# Mutating a nanobody against a GGDEF domain-containing protein

The target was a GGDEF domain-containing protein from Acetobacterium.

Target sequence: MDDLLENEYRRSNRTDLPFAVILLDVDQFKWVNDHFDHQAGDAILVELAKILRSSIRATDSVGRWGGEEFLIILPDTDETGAMNFAEKLRMRICEAHFEKPEHITASLGVTVYRGDCQLETIITRADHAMYAAKKAGRNQVHRI

Starting nanobody, numbered sequentially rather than by an antibody scheme: EVQLVESGGGLVQAGGSLRLSCVASGITVGTTILAWYRQPPGNERDWVATIVGSIAKYADSVKGRFTVSRDNAKNTLYLQMNSLEPEDTATYYCWDFTNGIWGQGTLVTVSS

Modelled complex:
């Protein structure tokens, strides 16, 4: 069945061109909700959505993957391109002005598919990389 | 024009099941990341589930009870809700994050 991730997987296998998957988690989002309120948390997600939509190209995809997690799919993108994108996005989030708190950060996990795993493993690799970024001190990008 | 129309809500007794549908137009369900949300009466909208490819993720409160799926031929996203509890009472929405589009919502009421 044709779908977004499966289409990229098949295209990559046919063309030998890579694609990237990025998972993004808002750092300490639970603390924001606990310290301020849910409206502050929701406002953060609204502003983050604007940053994400303005950062992707027409061929890219972004969507919510959890309560404060976002999934990004970058067609036709190698390791260097994926890491540059992720780092620019991290910096844009870090430098942006939010209301409560005024500044937030995000931890990002990057993986690039090169015909080296099954489709089901791709998101798991990005998740592991994101977890590593969080364990390493947050506000950073890791690739696996 | 992008539109999302939810249906399948209604009144159900606790322990029961419902299947919600979100019919999309102006976008293709299989090539867009769509998510289910719900808004309990008097509360904020909460994320429920997302599906990408064959991989789905669920909020902890519904894991094991709800299943998200899609039918690309009908351009429709589904939410199968089993073992419903009164706490599942909410208006359920589908959302296209990339285009910033919500559906109109479908009300689910679970009686004890």
């Amino acid at each position: 069945m044709d779908d977004l991730l499966e289409n990229e997987y098949r295209r990559s296998n046919r063309t030998d061109l890579p694609f990237a998957v990025i998972l993004l988690d808002v750092d300490q989002f639970k603390w924001v909700n606990d310290h301020f309120d849910h409206q502050a948390g929701d406002a953060i997600l609204v502003e983050l959505a604007k940053i994400l939509r303005s950062s992707i190209r027409a061929t890219d995809s972004v969507g919510r993957w959890g309560g404060e997690e976002f999934l990004i799919i970058l067609p036709d993108t190698d390791e260097t391109g994926a890491m540059n994108f992720a780092e620019k996005l991290r910096m844009r989030i870090c430098e942006a002005h939010f209301e409560k708190p005024e500044h937030i950060t995000a931890s990002l996990g990057v993986t690039v598919y090169r015909g080296d795993c099954q489709l089901e493993t791709i998101i798991t690799r990005a998740d592991h990389a994101m977890y590593a970024a969080k364990k390493a001190g947050r506000n950073q990008v890791h690739r696996i | 024009e992008v539109q999302l129309v939810e249906s399948g809500g209604g009144l159900v007794q606790a322990g029961g099941s419902l299947r919600l549908s979100c019919v999309a137009s102006g976008i293709t369900v299989g090539t867009t990341i769509l998510a289910w949300y719900r808004q309990p009466p008097g509360n904020e909208r909460d994320w429920v589930a997302t599906i990408v490819g064959s991989i789905a993720k669920y909020a902890d409160s519904v894991k094991g009870r709800f299943t998200v799926s899609r039918d690309n031929a009908k351009n429709t996203l589904y939410l199968q809700m089993n073992s419903l509890e009164p706490e599942d009472t909410a208006t359920y929405y589908c959302w296209d994050f990339t285009n910033g589009i919500w559906g109109q919502g479908t009300l689910v009421t679970v009686s004890s």

All structures and binding outcomes here were computed predictions, not laboratory measurements.

(1) I33→Y changed a CDR1 isoleucine that rested against target L4, V62, G63 and L71. The outcome was a predicted loss of binding, so the starting design remained the current lead. The mutant could not be placed reliably on the target. Tyrosine may have been too bulky or polar for this largely nonpolar patch.

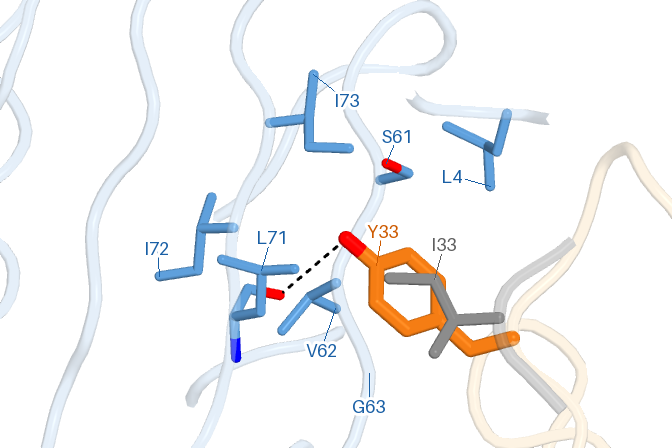
Binder I33→Y near target L4, V62, G63 and L71, with the old side chain gray, the new one orange and target residues blue. The close-ups each come from a single predicted structure, whose polar contacts are dashed; the text goes by what most predictions agree on, which may be fewer bonds.

(2) K57→P replaced a CDR2 lysine that lay against target W65 and formed a salt bridge with target E69. With proline introduced, predicted affinity fell sharply. No dependable binding geometry emerged. Proline cannot supply the charge pairing, and its ring may also have distorted the backbone.

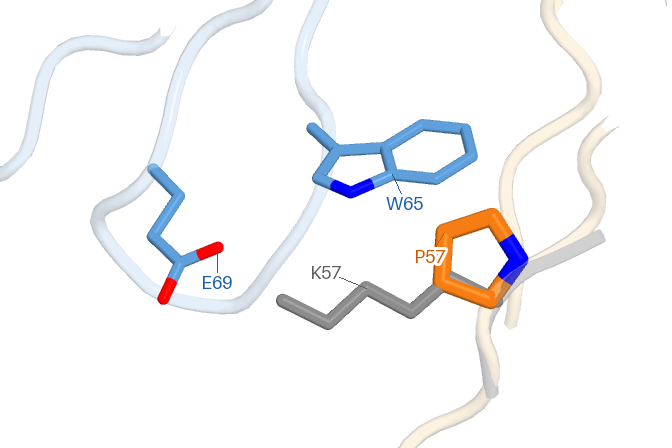
Binder K57→P, overlaid on the earlier design's pose, beside target W65 and E69.

(3) G30→L added a side chain in CDR1, where glycine made a backbone-to-backbone hydrogen bond with target L4. Modelled binding went down steeply. The arrangement of the complex was uncertain, but leucine plausibly crowded the target's N-terminal segment or disfavored a loop shape available to glycine.

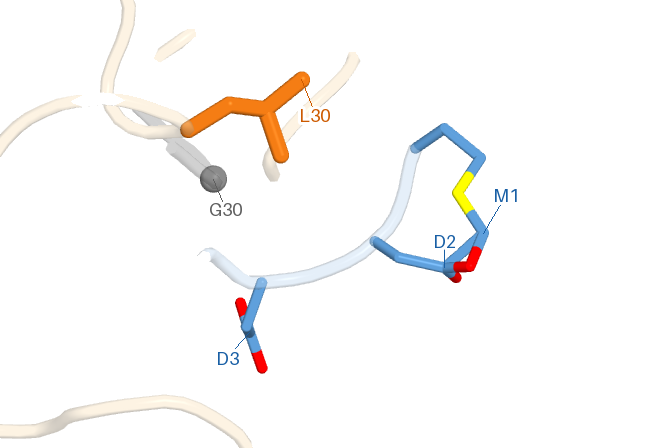
Binder G30→L beside target M1, D2 and D3.

(4) F97→L altered a CDR3 residue that contacted target A49, L52, V62, G63 and F70 and hydrogen-bonded through its backbone to target R53. The mutant was predicted to be much the stronger binder and became the current lead. Leucine kept those contacts except L52 and the hydrogen bond. Elsewhere, binder I33 reached target S61 and binder K57 bonded to the target W65 backbone, while binder I55 left target E120. The smaller hydrophobic side chain may have let the whole interface settle more comfortably.

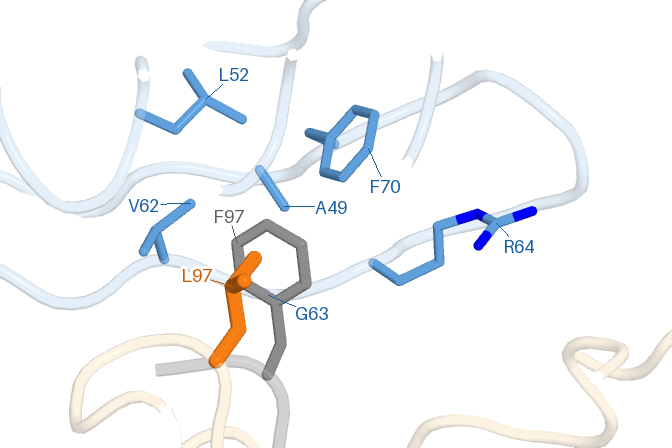
Binder F97→L among target A49, L52, V62, G63 and F70.

(5) G53→P + L97→Y + G100→F changed CDR2 and CDR3. Binder G53 had made a backbone hydrogen bond to target D3, L97 had occupied the patch around target V62 and F70, and G100 had grazed target R53. The mutant was predicted to bind far less strongly than the current lead, and its placement was unreliable. Backbone strain or aromatic crowding could have been responsible, but no mutation could be singled out.

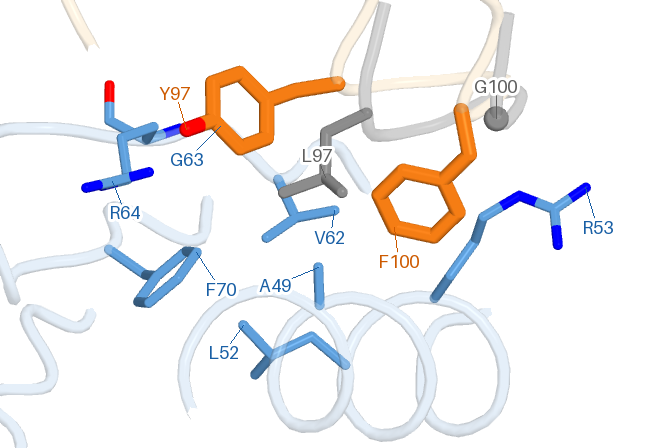
Binder L97→Y + G100→F, overlaid on the earlier design's pose, near target A49, R53, V62 and F70.

(6) I55→F + K57→V + G100→F replaced two CDR2 residues touching target W65, along with the glycine near target R53. The lysine had also paired with target E69. The outcome was a large loss of predicted binding, without a trustworthy model of the complex. Removing the salt bridge was a plausible cause, as with K57→P, though either new phenylalanine could have contributed.

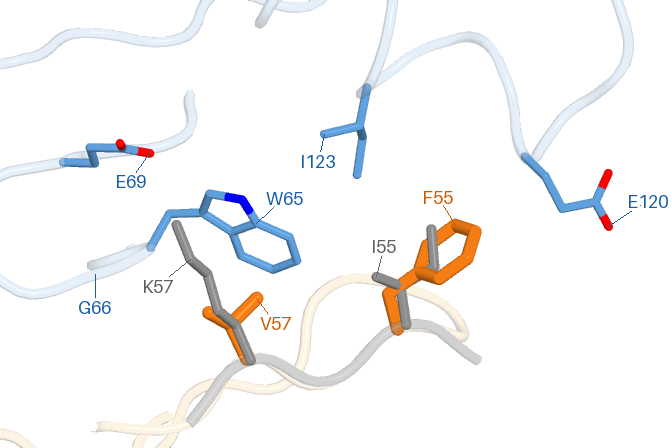
Binder I55→F + K57→V, overlaid on the earlier design's pose, near target W65, E69, E120 and I123.

(7) I33→P replaced the CDR1 isoleucine, which now touched target L4, S61, V62 and G63. With this mutation, computed affinity fell a long way, and the binder found no well-defined position. Together with the tyrosine result, this suggested that the site suited isoleucine's aliphatic shape. Proline may additionally have disturbed the local fold.

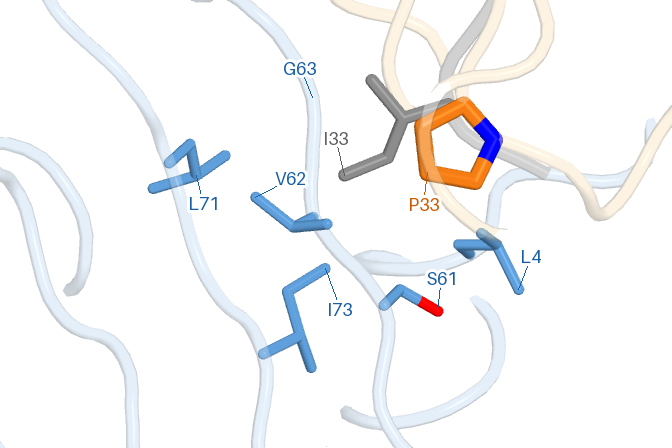
Binder I33→P near target L4, S61, V62, G63 and L71.

(8) T31→R lengthened a CDR1 residue that only brushed target D2, D3, L4, N7 and S61. Predicted binding went up, and the mutation joined L97 in the current lead. Arginine lay against target D2 and formed a salt bridge with it. Its reach and positive charge probably engaged this acidic segment better than the short threonine could.

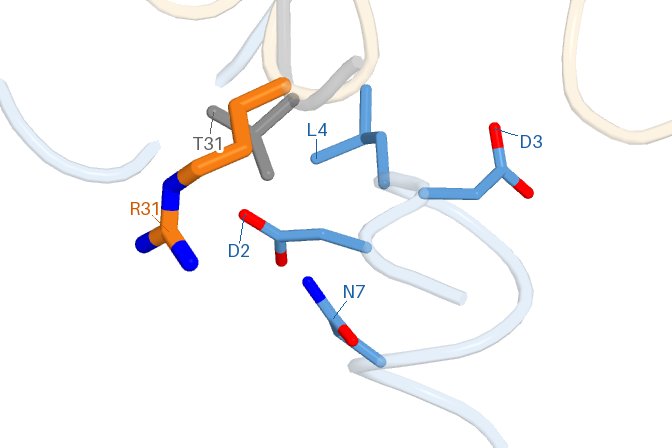
Binder T31→R beside target D2, D3, L4 and N7.

(9) T28→I + R31→S + L97→F changed a CDR1 threonine that skimmed target D2, the arginine paired with that aspartate, and the leucine beside target F70. The mutant was modelled as by far the weaker binder. I28 touched target M1, S31 made only glancing contacts, and F97 regained target L52. Binder I33 lost target L4, and binder N72 lost its bond to the target D2 backbone. Undoing two earlier gains likely mattered, although the effects were not separated.

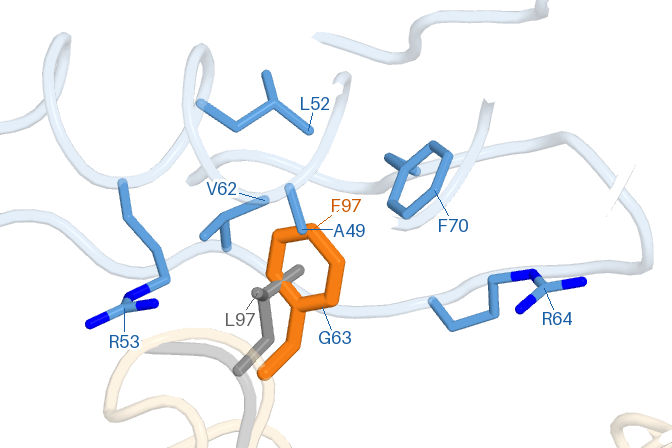
Binder L97→F among target A49, L52, V62 and F70.

(10) G30→Q put a polar side chain on the glycine bonded to the target L4 backbone. The mutant was expected to bind less strongly than the current lead. Glutamine kept that bond, touched target D2 and D3, and bonded to the D2 backbone. However, binder R31 lost its contact and salt bridge with D2, and binder I33 lost target L71. The new contacts apparently displaced more useful ones.

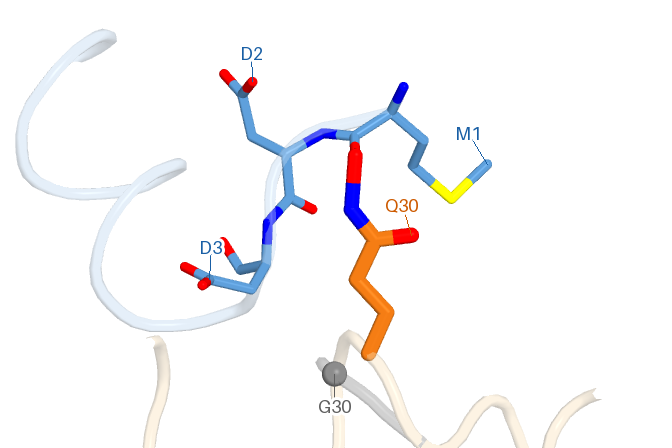
Binder G30→Q beside target M1, D2 and D3.

(11) G30→S placed a smaller side chain at the same contact with target L4. The result was a loss of computed binding. Serine preserved the backbone bond and touched target D3, but target D2 lost its packing with binder R31 and its hydrogen bond with binder N72. All three replacements had fared worse, suggesting that the loop needed glycine's small size or flexibility.

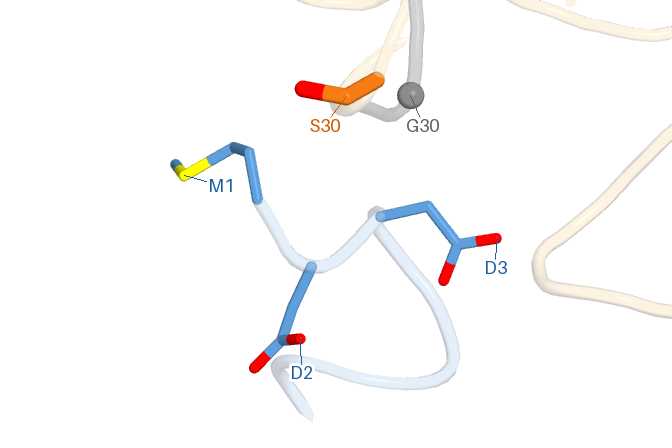
Binder G30→S beside target M1, D2 and D3.

(12) L97→T shortened the CDR3 side chain that covered target A49, V62, G63 and F70. With threonine in place, predicted affinity dropped greatly. Of those contacts, only V62 remained. Binder R31 also disengaged from target D2, though binder R70 gained target D3. Threonine was probably too small and polar for a patch that leucine fitted better than the larger phenylalanine.

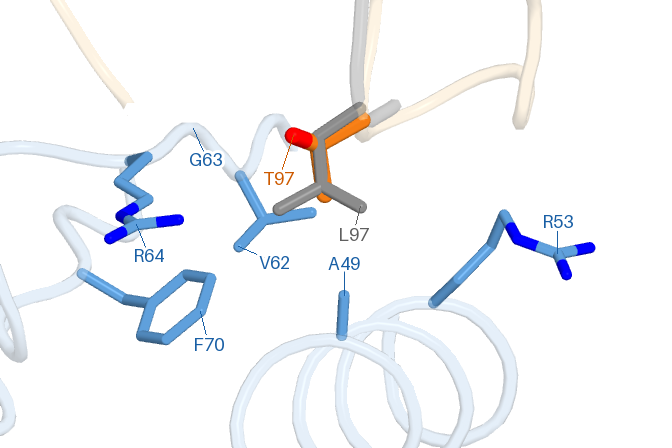
Binder L97→T among target A49, V62, G63 and F70.

(13) T50→V swapped a hydroxyl for a methyl in CDR2, where threonine hydrogen-bonded to the target R64 backbone and touched target W65. Modelled binding went down. Valine retained the W65 contact but lost the bond. Binder E44 gained target Q39, while binder R31 stopped packing against target D2. Because valine and threonine have similar shapes, the missing hydroxyl was the likely cause.

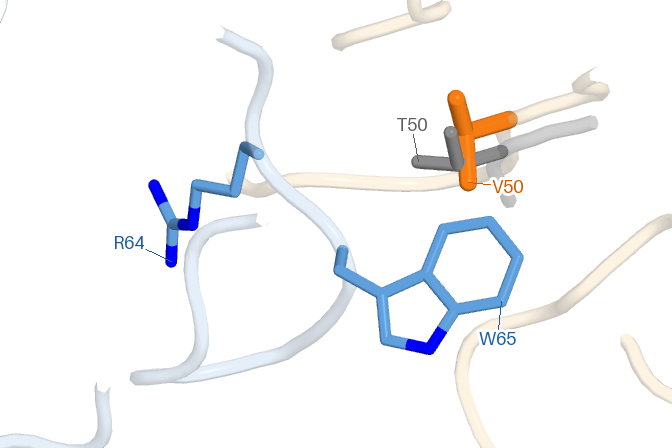
Binder T50→V beside target R64 and W65.

(14) T98→K replaced a CDR3 threonine that hydrogen-bonded to the target V62 backbone. This mutant was predicted to be the stronger binder and became the current lead. Lysine gave up that bond, lay along target I56, and bonded to the backbones of target A58 and D60. Its long chain probably supplied nonpolar contact while carrying the amino group to carbonyl oxygens in this loop.

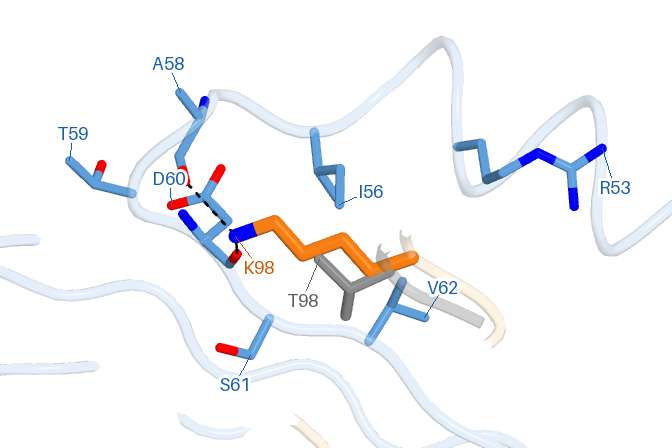
Binder T98→K near target I56, A58, D60 and V62.

(15) T32→N + T50→S + K57→R changed a CDR1 residue with no stable target contact and two CDR2 residues that together engaged target R64, W65 and E69. The mutant was predicted to bind about as strongly as the current lead and was not kept. N32 grazed target L4, while S50 and R57 reproduced the old contacts. Hydrogen bonds from binder G53 to target D3 and binder N72 to target D2 disappeared. Conserving the hydroxyl and positive charge likely preserved the main interactions.

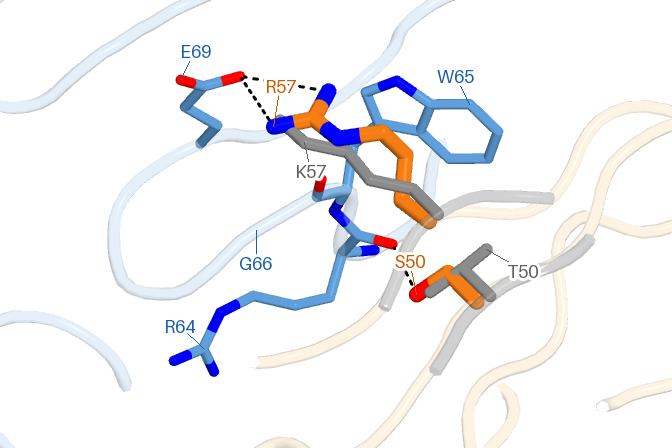
Binder T50→S + K57→R near target R64, W65, G66 and E69.

(16) T50→S alone removed a methyl from the threonine contacting target R64 and W65. The outcome was no real change in predicted binding, and threonine stayed. Serine maintained both the bond to the R64 backbone and the W65 contact. Set beside the valine result, this implied that the hydroxyl mattered more than the methyl.

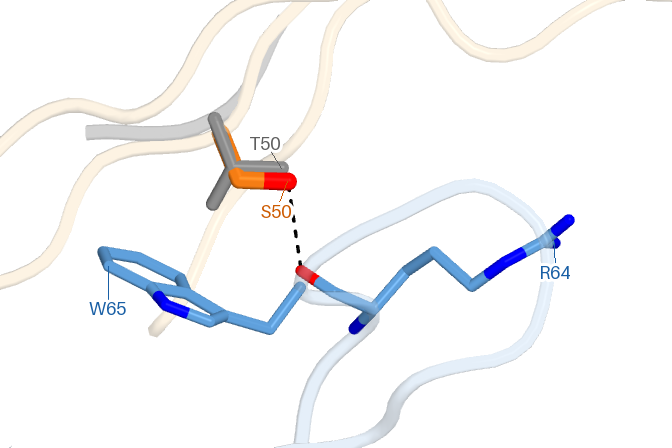
Binder T50→S beside target R64 and W65.

(17) R31→L + T32→L + L34→M replaced the arginine paired with target D2 and two CDR1 residues without persistent target contacts. With these introduced, predicted affinity rose, and all three were kept. L31 rested against target D2 without a salt bridge, L32 brushed target L4, and M34 made no lasting contact. Binder T28 gained target D2, while binder V52 lost target L71 and binder G53 lost its bond to target D3. These contacts did not clearly explain the gain, which may have reflected a change in loop shape.

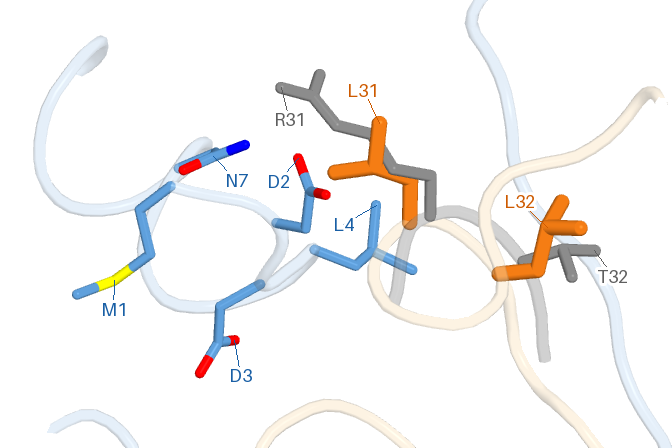
Binder R31→L + T32→L near target M1, D2, D3, L4 and N7.

The best design carried T31→L + T32→L + L34→M + F97→L + T98→K. It was predicted to bind far better than the starting nanobody, with a confidently modelled interface.

Final sequence: EVQLVESGGGLVQAGGSLRLSCVASGITVGLLIMAWYRQPPGNERDWVATIVGSIAKYADSVKGRFTVSRDNAKNTLYLQMNSLEPEDTATYYCWDLKNGIWGQGTLVTVSS

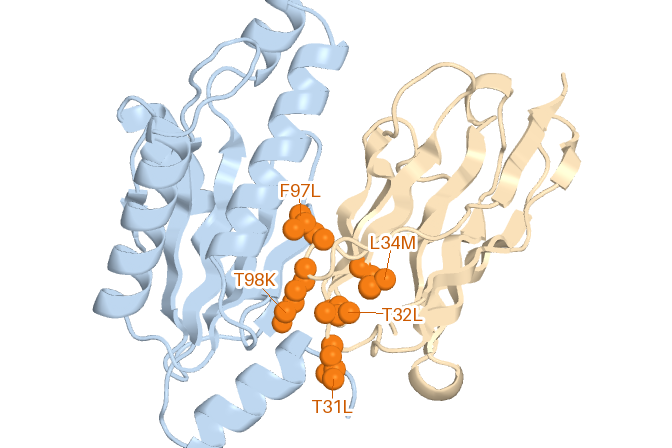
The final complex, with the target pale blue, the binder pale orange and side chains that differ from the start as orange spheres.

Against this target, the predictions favored medium-sized aliphatic side chains on the nonpolar surface around target V62 and G63: leucine at binder position 97 and isoleucine at 33. Around target R64, W65 and E69, they favored a hydroxyl at binder position 50 and a long, positive side chain at 57. Binder Y37, W47 and V52 also contacted this region but were never varied. Lysine at binder position 98 suited the target loop from I56 to D60.

Near the target's N-terminus, the predictions favored glycine at binder position 30 and a side chain at 31 able to reach target D2, either arginine or leucine accompanied by binder L32 and M34. They disfavored adding a side chain at 30, proline at 33 or 57, tyrosine at 33, valine at 50, and an aromatic or small polar residue at 97.